The target, the Arf-GAP domain of Xenopus laevis Arf-GAP with GTPase, ANK repeat and PH domain-containing protein 1: ALALQSIRNLPGNSHCVDCDAQSPDWASLNLGALMCIECSGIHRNLGTHLSRVRSLDLDDWPPELIKVMSAIGNELANSVWEGSSQGHVKPCSESPREEKERWIRAKYEQRLFLSPLPCRD

The starting binder, a nanobody: QLQLVESGGGLVQAGGSLRLSCTASGFGFIMGWFRQGPGKEREFVASILVRVDLTYYADSVKGRFTISRDNAKNTLYLQMNSLKSEDTAVYYCATPVVLLLPLRLPKEYNYWGKGTRVTVSS

Predicted complex (target, then binder):
């Protein structure tokens, strides 16, 4: 409904958090991020401790879950998770699934791309 | 290097209130409070997603404790009301290096303060 459209309009949410495919319709409730259907399938294999996947279109959305998604979004998520790409190449929407899976596991399981904490004055 | 310093602990009678503070050299996106009672393992109390005041509480403290923050002062608070003897513990503030929800286990947090002791007398 209207709250879900507000989620789609958050900064970064017009494109998949992991491959930049347009108009992502799948959410990770742990990450507060939106992803395309192919990346969502890969996320399902990470385990629910890392990524619980939910469809924006097909699932009911209680207010507490809407709150999570509204608080984060793809831009904020990637400011933490993709802070330091260090020459690694992020897949695009046309990349083979295997390349997307390698990137997703490196990103969330191995935590290779994390930004430093925002601290220090 | 991130530094976390708790304060505000002390002795209080059951039914009373106490406000803990945690000052930080900077905030992560998630900040949490944990506690360790006598002979017990460290347990989750409350957490907050700092930018938007999205909060989570352990069932044992829900309705009695309130987590909040003051970004201008880099300070996290835990307001503890209706205190019970079972709330006696050393209280710790902590932050993880990731942005991932929910984070309720001590092993998921990377930076910890030294703790502040709270004793609730009957």
């Amino acid at each position: 409904a209207l709250a879900l459209q507000s989620i789609r309009n958050l900064p970064g949410n017009s494109h998949c958090v992991d491959c930049d495919a347009q108009s992502p319709d799948w959410a990770s409730l742990n990450l507060g991020a939106l992803m395309c259907i192919e990346c969502s399938g890969i996320h399902r294999n990470l385990g629910t401790h890392l990524s619980r996947v939910r469809s924006l279109d097909l699932d009911d959305w209680p207010p507490e879950l809407i709150k999570v998604m509204s608080a984060i979004g793809n831009e904020l998520a990637n400011s933490v998770w993709e802070g330091s790409s260090q020459g690694h190449v992020k897949p695009c929407s046309e990349s083979p699934r295997e390349e997307k899976e390698r990137w997703i596991r490196a990103k969330y399981e191995q935590r290779l791309f994390l930004s430093p904490l925002p601290c220090r004055d | 290097q991130l530094q976390l310093v708790e304060s505000g602990g002390g002795l209080v009678q059951a039914g009373g209130s106490l406000r803990l503070s945690c000052t930080a050299s900077g905030f992560g996106f998630i900040m949490g409070w944990f506690r360790q009672g006598p002979g017990k393992e460290r347990e989750f109390v409350a957490s907050i997603l700092v930018r938007v005041d999205l909060t989570y509480y352990a069932d044992s403290v829900k309705g009695r404790f309130t987590i909040s923050r003051d970004n201008a002062k880099n300070t996290l608070y835990l307001q503890m009301n209706s205190l019970k003897s079972e709330d006696t513990a050393v209280y710790y503030c902590a932050t993880p290096v990731v942005l991932l929800l929910p984070l309720r286990l001590p092993k998921e947090y990377n930076y910890w303060g030294k703790g502040t002791r709270v004793t609730v007398s009957s």

The site on the target combined a largely hydrophobic helical surface (Val68, Ala71, Ile72, Leu76, Val80, Trp81) with loops around Asn30 and Leu50 and a stretch from Arg111 to Arg120. Numbering is sequential along each chain, with no antibody scheme. All structures and effects on binding were computational predictions, not measurements.

## Round 1: Gly26

With tryptophan in place of Gly26, predicted binding was about the same, so the parent sequence, the best design so far, stayed. Glycine had grazed target Pro118 and Cys119. The indole lay against target Leu117, Pro118 and Arg120, but binder Val97 lost Leu117, perhaps cancelling the gain.

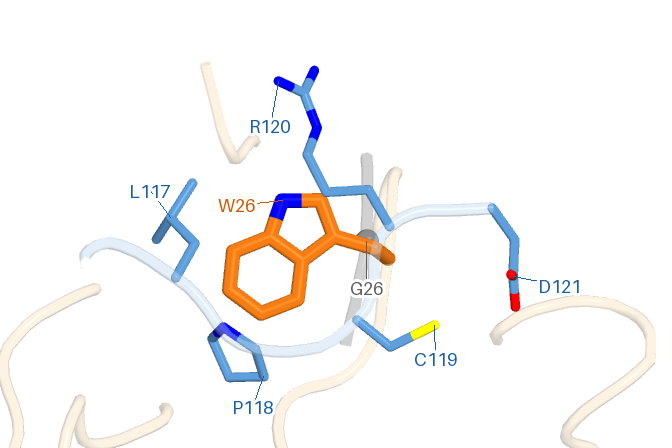
Tryptophan (orange) in place of Gly26 (gray), with target residues Leu117 to Asp121 (blue). These views use one predicted model apiece and draw its polar contacts as dashes; the text counts only contacts that most of the models share.

## Round 2: Phe29

Histidine in place of Phe29 was predicted to stabilize the complex and was carried forward. The smaller, more polar ring only brushed target Leu76 and Val80, where phenylalanine had packed. The benefit may have been indirect, as binder Glu108 gained a salt bridge to target Arg111.

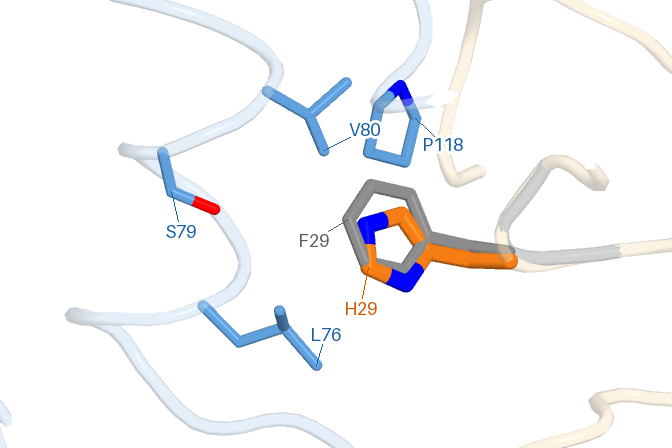
Histidine in place of Phe29, with target Leu76 and Val80.

## Round 3: Leu100

Methionine in place of Leu100 left predicted stability essentially unchanged and was not kept. Both side chains nestled against target Asn30, Leu31, Leu50 and Trp81, suggesting that this pocket accepted either hydrophobic shape.

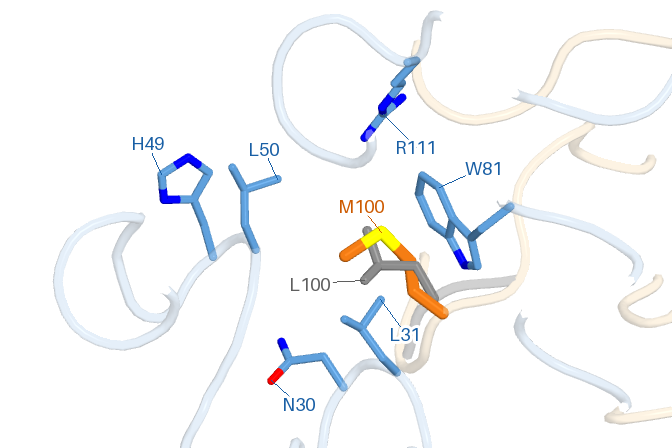
Methionine in place of Leu100, with target Asn30, Leu31, Leu50 and Trp81.

## Round 4: Gly28, Val97, Leu99 and Leu101

Leucine in place of Gly28, arginine in place of Val97, isoleucine in place of Leu99 and phenylalanine in place of Leu101 were together predicted to destabilize the complex. Arg97 hydrogen-bonded to the backbone of target Ser115, but the nanobody shifted and its Leu54 left target Lys67 and Val68. The set was dropped.

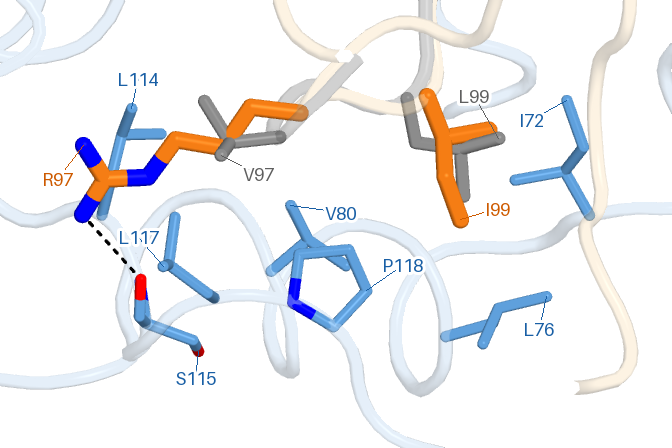
Isoleucine in place of Leu99 and arginine in place of Val97, with target Ile72, Val80, Leu114 and Ser115.

## Round 5: Leu99

With isoleucine alone in place of Leu99, the design was expected to be a weaker binder. Both isomers touched target Ile72, Leu76 and Val80 and made a backbone hydrogen bond to Trp81. However, binder Val97, Val98 and Leu100 each lost packing, so branching nearer the backbone may have disturbed this version of the loop.

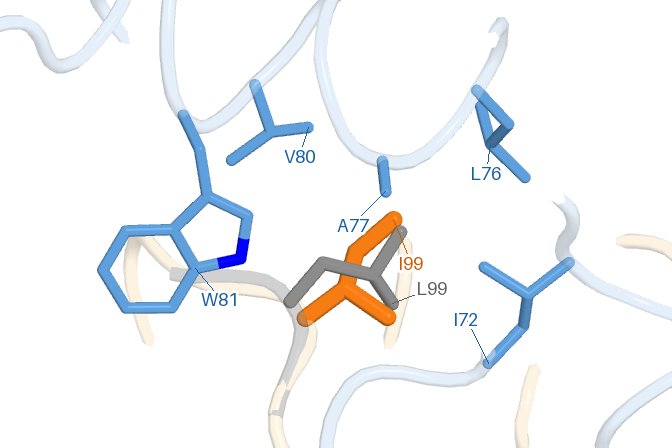
Isoleucine in place of Leu99, with target Ile72, Leu76, Val80 and Trp81.

## Round 6: Pro96

Tryptophan in place of Pro96 was predicted to destabilize the complex severely. Proline had only skimmed target Leu117, and tryptophan found no lasting partner. Proline restricts the backbone, so its job was probably to shape the binding loop.

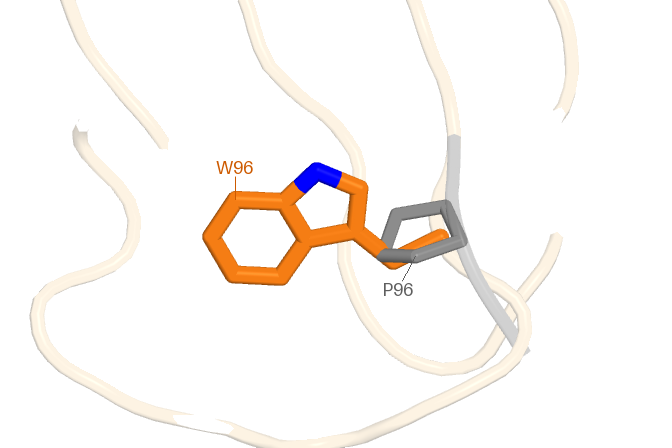
Tryptophan in place of Pro96, with no target residue near enough to show.

## Round 7: Leu101

Phenylalanine in place of Leu101 was expected to make a weaker binder. The backbone-to-backbone hydrogen bond with target Asn30 survived, but a further bond from the binder's backbone to that residue disappeared, possibly a cost of fitting the ring. The parent sequence stood.

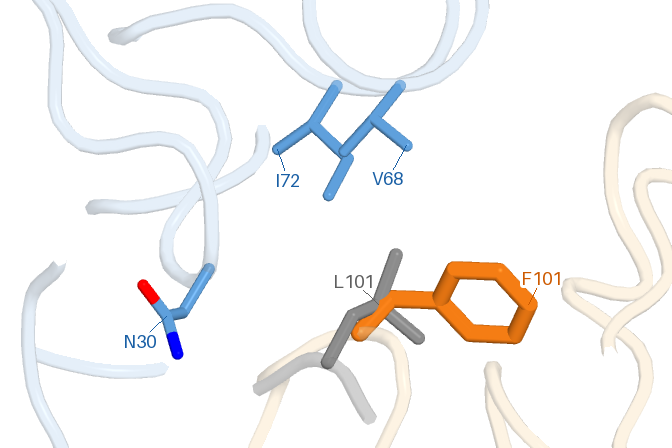
Phenylalanine in place of Leu101, with target Asn30, Val68 and Ile72.

## Round 8: Val97, Leu99, Leu100 and Leu101

Arginine in place of Val97, isoleucine in place of Leu99, methionine in place of Leu100 and phenylalanine in place of Leu101 were jointly predicted to stabilize the complex. All entered the parent sequence.

Position 97 traded target Leu117 for Leu114, positions 99 and 100 kept their partners, and Phe101 now reached target Val68. Three of these substitutions had been neutral or harmful alone, so the loop's residues probably depended on one another for fit. Round 4 had differed both in carrying Leu28 and in lacking Met100, so no single substitution could take the credit.

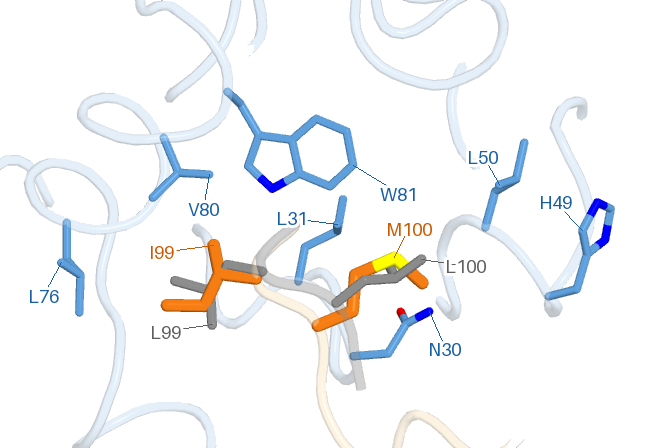
Isoleucine in place of Leu99 and methionine in place of Leu100, with target Leu31, Leu50, Val80 and Trp81.

## Round 9: Val50 and Lys107

With threonine in place of Val50 and glutamate in place of Lys107, the design was expected to be a slightly stronger binder and became the parent sequence. Neither old residue had steadily touched the target, and of the new pair only Thr50 grazed it, at Arg120. The gain may have come from binder Phe27 and His29, which engaged that arginine through a backbone hydrogen bond and packing, respectively.

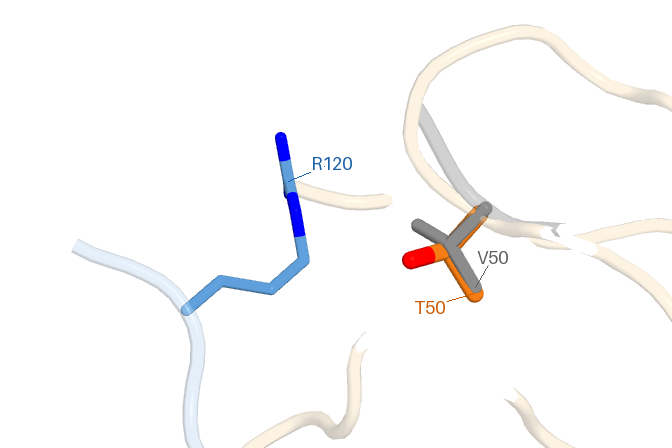
Threonine in place of Val50, with target Arg120.

## Round 10: Gly28, Thr50, Arg51 and Asn110

Leucine in place of Gly28, arginine in place of Thr50, lysine in place of Arg51 and aspartate in place of Asn110 were predicted to destabilize the complex slightly. Leu28 gained packing against target Leu117 and Pro118, but Lys51 lacked arginine's hydrogen bond to the backbone of target Ala71. Binder Phe27 and His29 also let go of target Arg120.

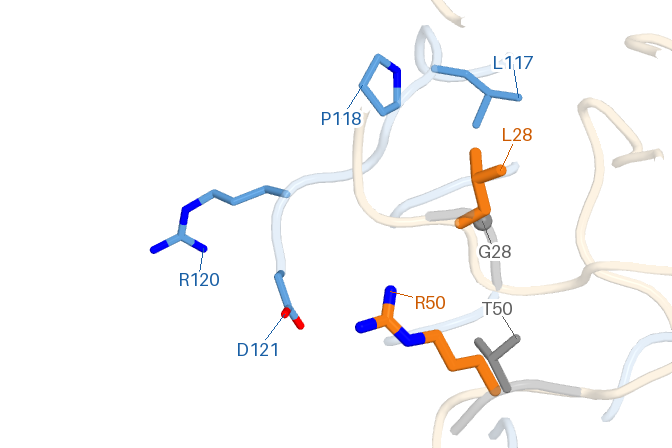
Leucine in place of Gly28 and arginine in place of Thr50, with target Leu117, Pro118, Arg120 and Asp121.

## Round 11: His29, Ile99, Met100 and Phe101

Phenylalanine in place of His29, leucine in place of both Ile99 and Phe101, and isoleucine in place of Met100 were expected to yield a weaker binder. Residue 29 moved from target Arg120 back to Leu76 and Val80. Ile100 reached target Asn30 and Leu50 but lost Trp81. Either change could have contributed.

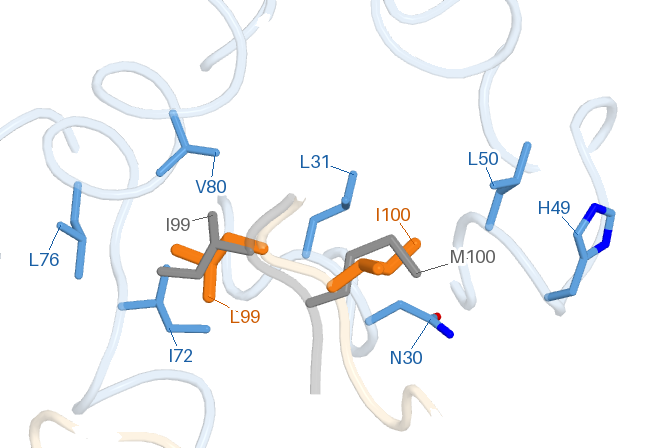
Leucine in place of Ile99 and isoleucine in place of Met100, with target Asn30, Leu50, Ile72 and Val80.

## Round 12: Val52

Glycine in place of Val52 made little difference to predicted binding and was not adopted. Removing the side chain erased its packing against target Ala71, suggesting that this contact was dispensable.

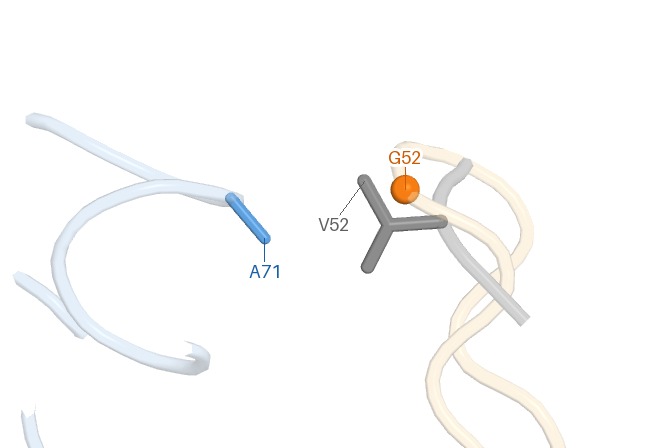
Glycine in place of Val52, with target Ala71.

## Round 13: Pro96

With leucine in place of Pro96, the design was expected to be a much weaker binder. A faint touch on target Pro118 became one on Arg111, and the whole nanobody repositioned. As with tryptophan, the likely cause was the loss of proline's hold on loop shape.

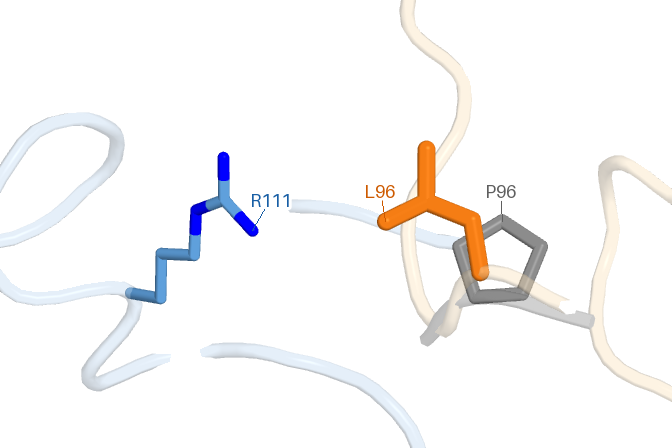
Leucine in place of Pro96, with target Arg111.

## Round 14: Ile99

Tryptophan in place of Ile99 was predicted to destabilize the complex greatly. Isoleucine had fitted among target Ile72, Leu76 and Val80, where an indole was probably too large. The variant could not be placed reliably, leaving its contacts unknown.

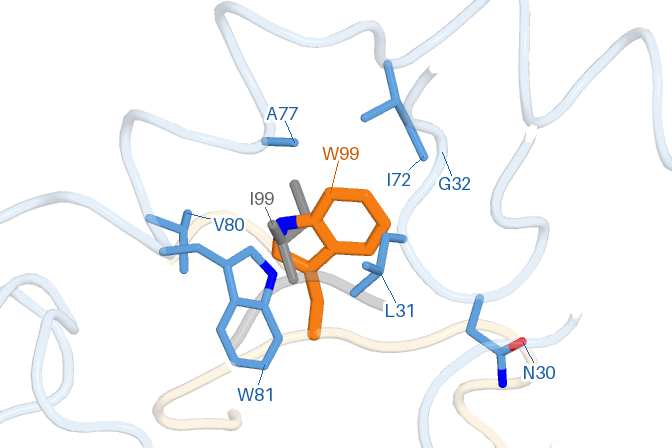
Tryptophan in place of Ile99, with target Ile72, Val80 and Trp81.

## Round 15: Phe27, Thr50, Arg51 and Leu54

Leucine in place of Phe27, aspartate in place of Thr50, phenylalanine in place of Arg51 and tryptophan in place of Leu54 were expected to make a far weaker binder. Phe51 covered target Ala71, Ile72 and Leu76, while residue 54 exchanged target Val68 for Ala71. The new packing apparently could not offset the losses, which included hydrogen bonds to the target backbone at Ala71 and Arg120.

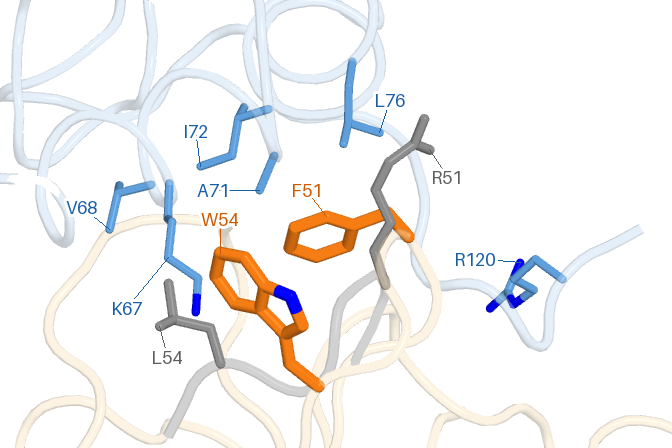
Phenylalanine in place of Arg51 and tryptophan in place of Leu54, with target Lys67, Ala71, Ile72 and Leu76.

## Round 16: Ile99

Valine in place of Ile99 was predicted to destabilize the complex slightly. One carbon shorter, it still met target Ile72 and Val80 but no longer reached Leu76, consistent with an underfilled pocket.

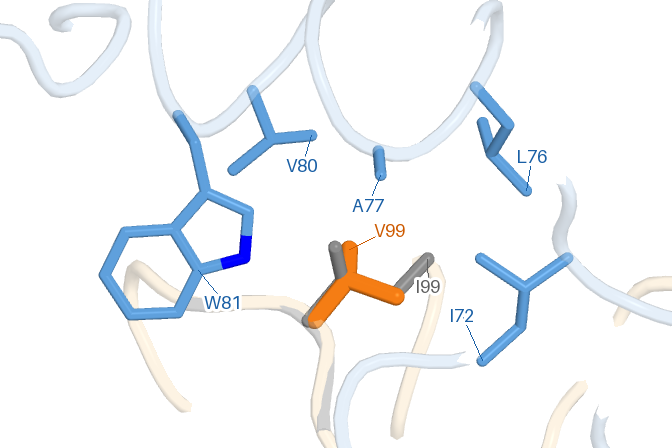
Valine in place of Ile99, with target Ile72, Leu76 and Val80.

## Round 17: Arg51 and Met100

With lysine in place of Arg51 and isoleucine in place of Met100, the design was expected to be a weaker binder. Lysine again missed the hydrogen bond to target Ala71. Ile100 kept target Leu31 and Trp81 and added Asn30 and Leu50, so the lost bond was a plausible cause, though neither substitution was tested alone.

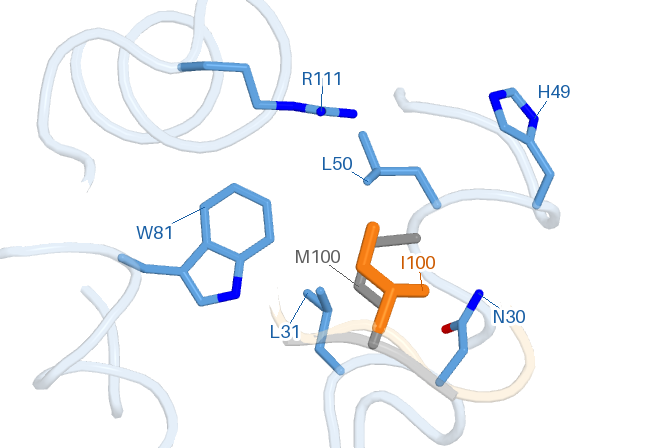
Isoleucine in place of Met100, with target Asn30, Leu31, Leu50 and Trp81.

## What this target wants

The best design came from round 9 and was expected to be a far stronger binder than the start, with a confidently modelled interface: QLQLVESGGGLVQAGGSLRLSCTASGFGHIMGWFRQGPGKEREFVASILTRVDLTYYADSVKGRFTISRDNAKNTLYLQMNSLKSEDTAVYYCATPRVIMFPLRLPEEYNYWGKGTRVTVSS

It carried the new residues His29, Thr50, Arg97, Ile99, Met100, Phe101 and Glu107.

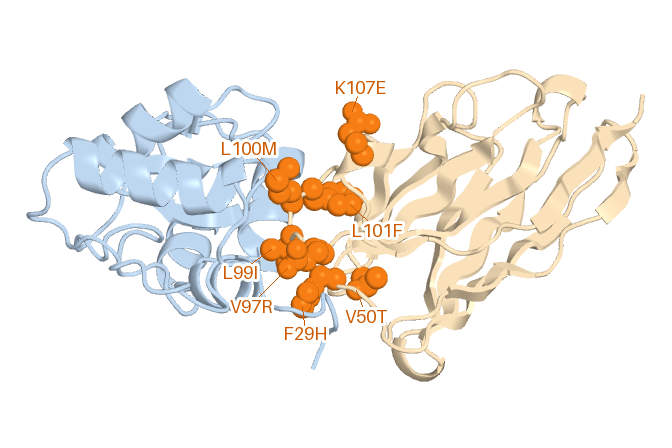
The final complex, with the target pale blue, the binder pale orange and the substituted side chains as orange spheres.

The predictions favored a hydrophobic core at binder positions 98 to 101, probably shaped by Pro96. Val98 lay against target Trp81, Arg111 and Leu114. Position 99 needed a medium aliphatic side chain to span target Ile72, Leu76 and Val80. Flexible Met100 met target Leu31 and Trp81, while Phe101 touched target Val68 and paired backbones with Asn30. Ile99, Met100 and Phe101 helped only as a set that included Arg97.

Around that core, the favored design held polar links from binder to target: Arg51 to the Ala71 backbone, Arg97 to the Ser115 backbone, Glu108 to Arg111, and the Phe27 backbone to Arg120. Histidine was preferred over phenylalanine at binder position 29.

The predictions argued most strongly against replacing Pro96 or putting tryptophan at 99, and mildly against shortening 99 to valine. Every design that replaced binder Gly28 or Arg51, or put isoleucine at 100, also fared worse, though always alongside other substitutions.